The target is a peptidyl-prolyl cis-trans isomerase from Pseudomonadota: MAQHAKDAFSTSPVTLTFDAGIVEVETYNWEAPITAANFLNYVTTGFYDQTLVHRAINDFMIQMGWIAYLGRDTFERIEWEQKAPGPAIFNEASNGLSNVRGALAMARTSDPNSATSQFFINQANNTFLDYGSASNPDGYAVFGRVISGLSVVDTIAAERTTSVSGIGQDVPSRGVVLESAVAGN

The starting design is a 92-residue minibinder: MKSFPEIFVLAYNLFQQVAEALFGDDREAQFEFMIDMIEDVRDKLEKKGGDVSIDSFLEVFLEALARRKTYKGKGKSPEEVFKILEKLIKER

Modelled complex:
């Protein structure tokens, strides 16, 4: 009983509805409070709704939170635009959490304190992304995990990809849409 | 009625405004203050025990904020932030 108040607020559930299926996630509110609050702000303001999975690499991760999906033209080509995020946040990667399969982490530039809206879901155990690793000493901040729907992540990660000028490499050529992100109670 | 994630975001954003008022553009000082506040809230929630509610979270957050009364910054004073938080509690 004594730890219920702390435990009750330790996570916040979010439902990610992709056109490919549903992924249920939760944030780590005490381990990554700045990152969790930032992510939940984008969720609750609708920033992630109708965005693309703009980078998918099989046996690695899927990444989203940047490119708005605007529909398809008469030739079924995807119409899109870049979204402008809010301010960058401090890198909480030293929190002791690992980029294992199912972990949610913030994407960023080479500046460790450059994360804004983009996040990725680890499809594989990507511990080379962890704080203190030889490859990535500043690390990528884990802030949550998949509760259910890892098979949907696997399906998205395996999509055939292409390069898109203005976005980058490894863009799912079919267009994978994150239709909504909804915080639970 | 607002959900816990919405309350968490609102309370956190108001607390960040206090950090900005105290430390200006010093992002590292802001970060350290934010972490200290979060740890204080967590410790207070542990001590409250089995009262699990949004109201008890807001009360603990308000208590933690009140202990940071010392004010040297720009922007909203701690008293102004306190009034905003009281309004949020009443509207719930």
């Amino acid at each position: 009983m004594a730890q219920h108040a702390k435990d009750a607020f330790s996570t916040s559930p979010v439902t990610l509805t992709f056109d490919a299926g549903i992924v249920e996630v939760e944030t780590y509110n005490w381990e990554a409070p700045i990152t969790a609050a930032n992510f939940l702000n984008y969720v609750t303001t609708g920033f992630y709704d109708q965005t693309l999975v703009h980078r998918a690499i099989n046996d690695f991760m899927i990444q989203m939170g940047w490119i708005a999906y605007l529909g398809r033209d008469t030739f079924e080509r995807i119409e899109w635009e870049q979204k402008a995020p809010g301010p960058a946040i401090f890198n909480e990667a030293s929190n002791g959490l690992s980029n294992v399969r199912g972990a949610l982490a913030m994407a960023r530039t080479s500046d460790p304190n450059s994360a804004t809206s983009q996040f990725f879901i680890n499809q594989a155990n990507n511990t080379f992304l962890d704080y203190g690793s030889a490859s990535n000493p500043d690390g990528y901040a884990v802030f949550g995990r998949v509760i259910s729907g890892l098979s949907v992540v696997d399906t998205i990660a395996a999509e055939r990809t292409t390069s898109v000028s203005g976005i980058g490499q490894d863009v799912p050529s079919r267009g994978v849409v994150l239709e909504s992100a909804v915080a639970g109670n | 009625m607002k959900s816990f994630p919405e309350i968490f975001v609102l309370a956190y954003n108001l607390f960040q405004q206090v950090a900005e008022a105290l430390f200006g553009d010093d992002r590292e000082a802001q970060f350290e203050f934010m972490i200290d506040m979060i740890e204080d809230v967590r410790d207070k929630l542990e001590k409250k025990g089995g009262d699990v509610s949004i109201d008890s979270f807001l009360e603990v957050f308000l208590e933690a904020l009140a202990r940071r009364k010392t004010y040297k910054g720009k922007g909203k004073s701690p008293e102004e932030v306190f009034k905003i938080l009281e309004k949020l509690i009443k509207e719930r």

The site centres on a target helix bearing P33, I34, A37, L40 and N41. Around it lie an N-terminal helix with A8 and F9, a loop with N29 and W30, and further loops with A88 to F90, D111 and N113.

All structures and effects on binding described here come from calculation, not from laboratory measurement. Each trial makes replacements in the template, the best design so far. The first template is the starting design, which has no reliably predicted position on the target.

## Trial 1: F4W/F8Y

With F4W/F8Y, predicted affinity decreases. Both replacements keep an aromatic ring in the binder's first helix while adding bulk and a polar group. Neither design docks convincingly, so contacts cannot explain the difference.

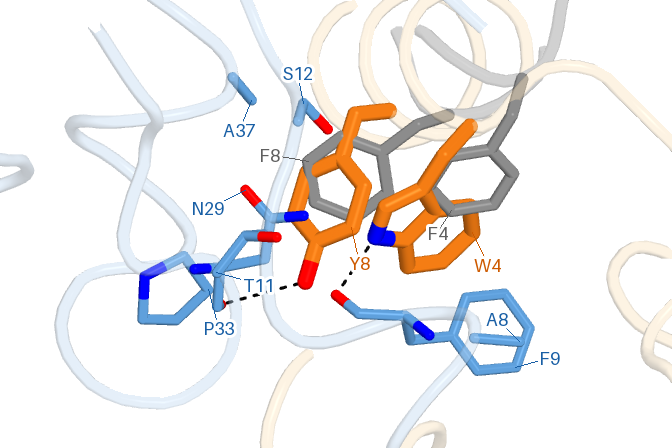
Binder replacements F4W/F8Y near target F9, N29 and P33, with old side chains gray, new ones orange and target residues blue. Here and below, any dashes link polar atoms that lie close in one sampled model; only those that persist from model to model count as bonds in the text.

## Trial 2: R27K/R42M

Predicted affinity decreases for R27K/R42M. In the second helix, one arginine becomes a lysine, which keeps the charge, and another a neutral methionine. The binding mode remains uncertain, leaving the cause unknown.

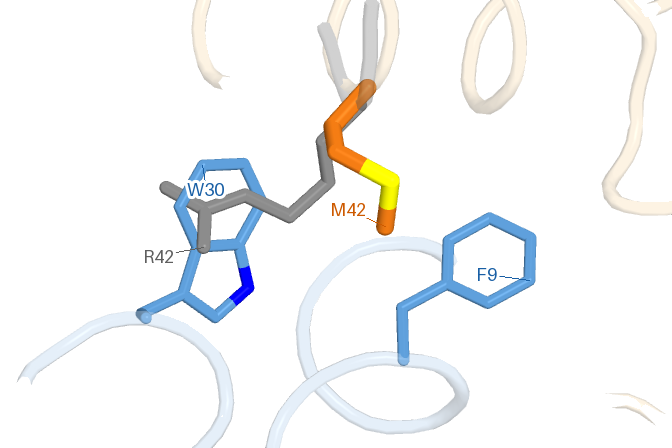
R42M beside target F9 and W30, with the old binder laid onto the new pose.

## Trial 3: Y12E/D51E

Y12E/D51E decreases predicted affinity. It trades a ring in the first helix for a negative charge and lengthens an acidic loop residue. Again there is no dependable pose to interpret.

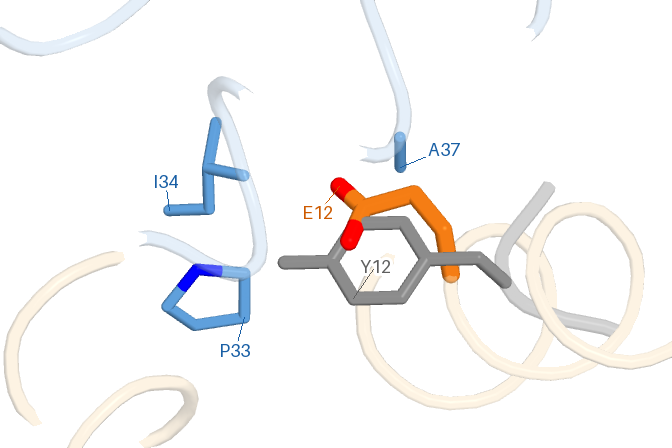
Y12E with target P33, I34 and A37.

## Trial 4: M34Q

M34Q increases predicted affinity and becomes the template. The complex now has a well-defined pose, yet the new glutamine, in the second helix, makes no persistent contact with the target. Swapping a hydrophobic side chain for a polar one of similar length may favor this arrangement indirectly, but the contacts do not show how.

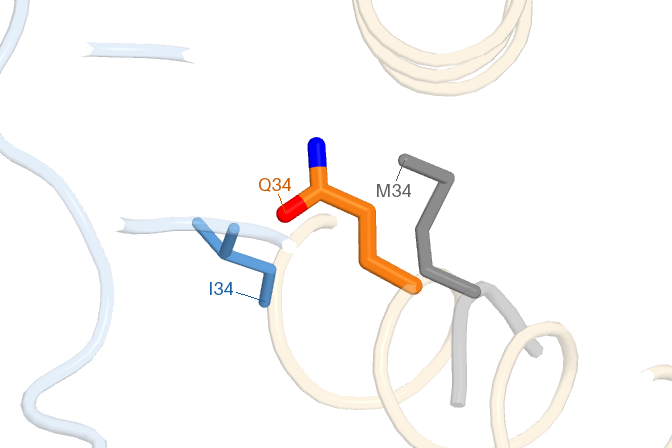
Binder replacement M34Q near target I34.

## Trial 5: F31L

F31L brings a large decrease in predicted affinity. In the template, F31 of the second helix rests against target A88, I89, F90 and N113; with leucine, the binder no longer docks reliably. Since leucine is also hydrophobic, this loop surface probably needs the size or flat face of a ring.

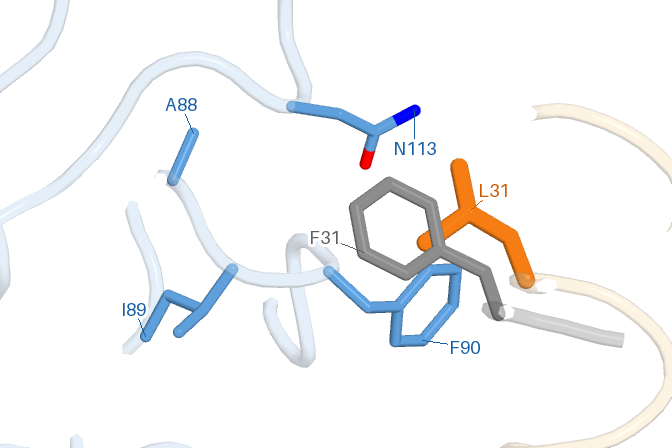
F31L with target A88, I89, F90 and N113.

## Trial 6: R27P/F31I/D51E/V52E

Predicted affinity decreases sharply with R27P/F31I/D51E/V52E, and the pose becomes uncertain. Proline cannot supply the hydrogen bond from R27 to the backbone of target A88, and it may strain the helix. Isoleucine removes the F31 ring, a plausible contributor given trial 5. Binder loop residues 51 and 52 have no lasting target contacts to lose, though no replacement is tested alone here.

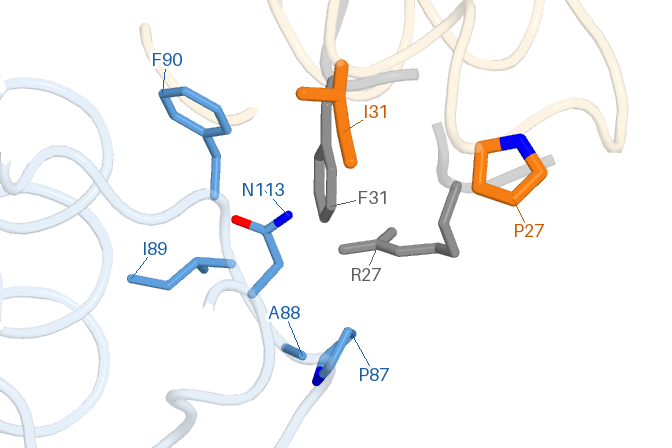
R27P and F31I with target P87 to F90 and N113.

## Trial 7: F8H/L45I

For F8H/L45I, the decrease in predicted affinity is large. Binder F8 lies against target P33 and A37 in the template, whereas L45 makes no consistent contact, and the variant has no settled pose. Histidine's smaller, polar ring probably suits that nonpolar patch poorly, although the branched isoleucine could also disturb the second helix.

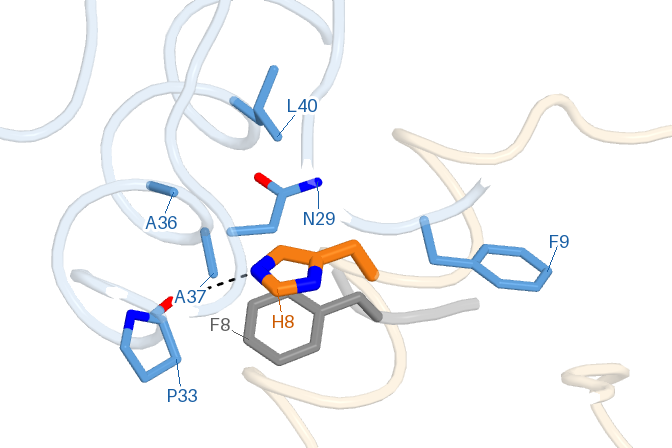
F8H with target F9, N29, P33, A36, A37 and L40.

## Trial 8: F8N

F8N alone decreases predicted affinity steeply. The defined pose disappears, and this time position 8 is solely responsible. Target P33 and A37 offer hydrocarbon side chains, which a phenyl ring can cover but which give a small amide no hydrogen-bond partner. That mismatch is the likely cause.

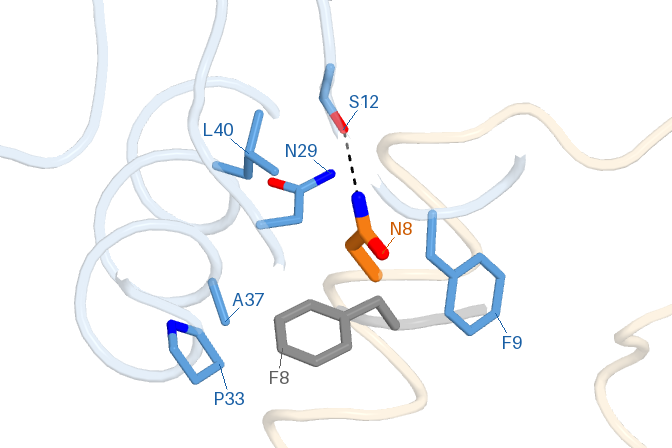
F8N with target F9, N29, P33, A37 and L40.

## Trial 9: F31Y/Q34N

Predicted affinity decreases with F31Y/Q34N, and the binder shifts. Y31 keeps target F90 but exchanges A88, I89 and N113 for I34 and E92, while binder residue 34 still makes no stable contact. Binder F4, P5 and F8 gain target F9, A183 and N29 respectively, but binder I35 loses target F90 and binder I38 loses target I34. The added hydroxyl may displace the ring, though the shorter amide could also drive the shift.

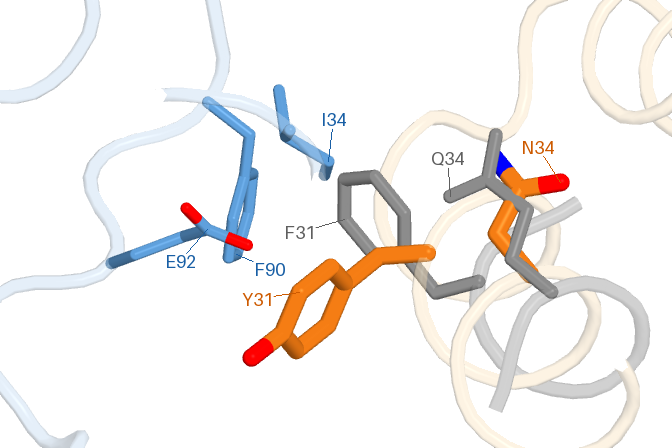
F31Y/Q34N with target I34, F90 and E92, the old binder laid onto the new pose.

## Trial 10: F4H/F8W

F4H/F8W decreases predicted affinity. Binder F4 has no regular target contact in the template, so suspicion falls on the loss of F8 from target P33 and A37. Tryptophan may be too bulky there, but the variant's uncertain pose and second replacement leave this open.

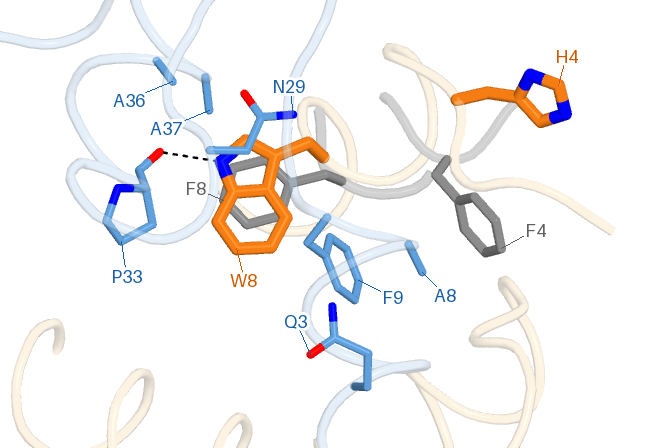
F4H/F8W with target A8, F9, N29, P33 and A37.

## Trial 11: F4L/Y12F/R42K/E46L

Predicted affinity increases with F4L/Y12F/R42K/E46L, and all four replacements enter the template. Binder L4 now touches target A8, and L46 reaches target A2 and W30, where their predecessors made no steady contact. Binder residue 12 loses its hydroxyl and moves from target I34 and A37 to P33. K42 preserves the arginine's packing against target W30 and its hydrogen bond to that residue's backbone, while binder F8 gains target N29.

Broader nonpolar contact is a reasonable explanation, but no single replacement can take the credit.

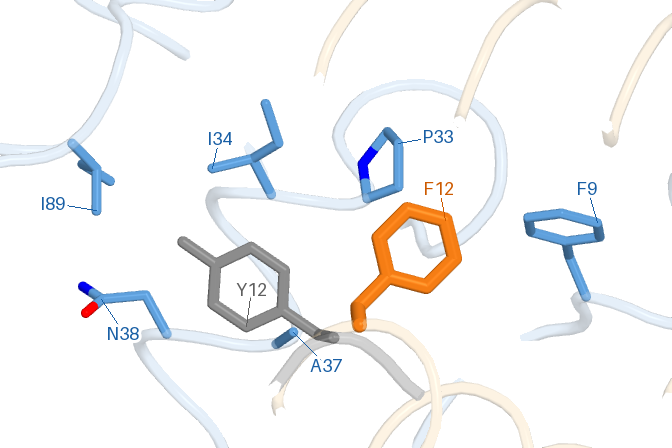
Y12F with target P33, I34, A37 and N38.

## Trial 12: N13Q

N13Q leaves predicted affinity essentially unchanged, and the template keeps N13. This first-helix asparagine both touches target N41 and hydrogen-bonds to it. The longer glutamine retains only the packing, suggesting that the bond adds little net benefit, as is common when water competes for the same groups.

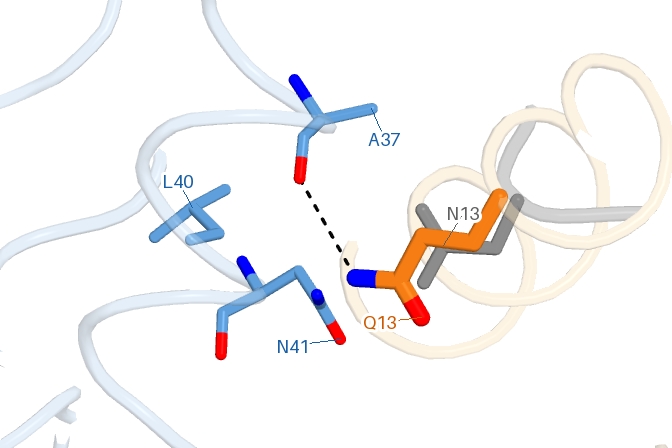
N13Q with target A37, L40 and N41.

## Trial 13: A19R/D51N

A19R/D51N produces a large decrease in predicted affinity. The binder becomes more positive and loses its defined pose. In the template, A19 of the first helix has no sustained contact and loop residue D51 only grazes target H4, so the contacts do not account for the result.

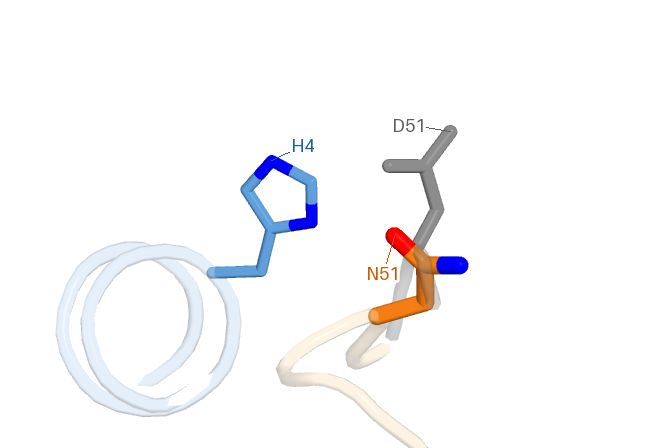
D51N near target H4, with the variant laid onto the earlier design's pose.

## Trial 14: L4F/P5V

With L4F/P5V, predicted affinity increases, giving a new template. The restored phenylalanine at binder position 4 meets target F9, where leucine met target A8. Binder P5 only brushes target T11, S12 and N29, whereas V5 sits against target L40 and A183. Aromatic contact and fuller hydrophobic packing may together seat the start of the first helix better; their shares cannot be separated.

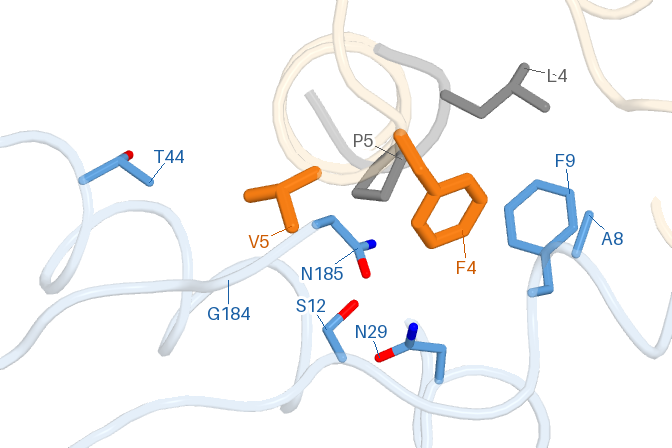
L4F/P5V with target A8, F9, S12 and N29, the old binder laid onto the new pose.

## Trial 15: L46F/D51R

Predicted affinity stays about level with L46F/D51R, so the template stands. Binder residue 46 trades target K6 and W30 for target A2 and A5. R51 loses the aspartate's faint contact with target H4, and binder V52 leaves target A5. The gains and losses may simply cancel.

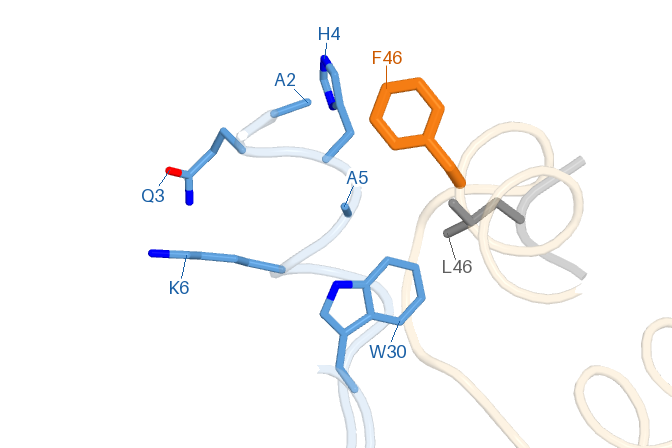
L46F with target A2, A5, K6 and W30.

## Trial 16: A19R/D51N

On the current template, A19R/D51N increases predicted affinity and is kept. Neither new side chain holds a target contact. Instead, binder R27 gives up its hydrogen bond to the backbone of target A88, forms a salt bridge with target D111, and packs against target N113 while hydrogen-bonding to its backbone.

These interactions may explain the gain, though the link to the replacements is unclear. The template differs from that of trial 13 only by L4F/P5V, so the same pair can have opposite predicted effects in closely related designs.

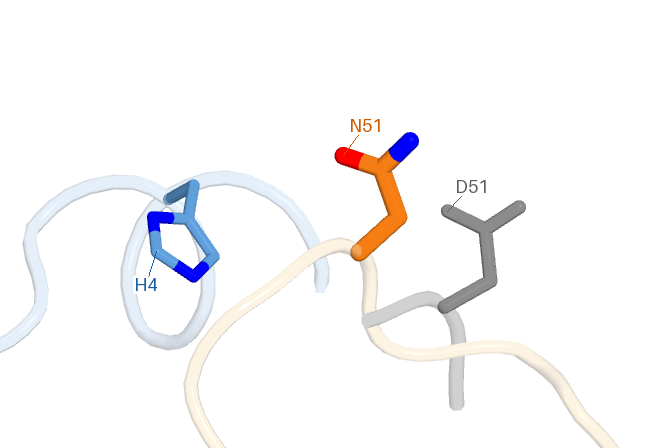
D51N near target H4, with the old binder laid onto the new pose.

## The resulting design

The best design overall comes from trial 16: MKSFVEIFVLAFNLFQQVREALFGDDREAQFEFQIDMIEDVKDKLLKKGGNVSIDSFLEVFLEALARRKTYKGKGKSPEEVFKILEKLIKER

It carries P5V/Y12F/A19R/M34Q/R42K/E46L/D51N relative to the start. Its predicted affinity is far higher, and its interface is modelled with confidence.

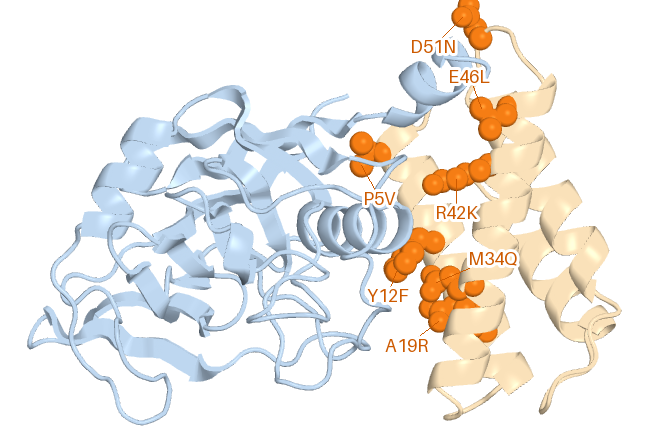
The final complex, with the target pale blue, the binder pale orange and side chains that differ from the start as orange spheres.

## What this target wants

The predictions most clearly favor phenylalanine at binder positions 8 and 31. F8 covers target F9, N29, P33, A36, A37 and L40, while F31 meets target I89, F90 and N113.

Hydrophobic side chains surround these anchors in the favored model. Binder F4, L45 and F57 gather on target F9, and binder V5 and V9 on target L40. Binder F12 and I38 cover target I34, binder I35 meets target F90, and binder L46 meets target W30.

Among polar residues, the model favors R27 beside target D111 and N113, and a long hydrogen-bond donor such as K42 at the backbone of target W30. Glutamine is preferred to methionine at binder position 34, where it finally rests against target I34. Either amide serves at position 13.

The predictions argue against small polar residues at position 8 and aliphatic ones at 31. Larger rings at either also fare worse, though only in combined trials. Replacements outside the interface, such as A19R/D51N, need reassessing on each template.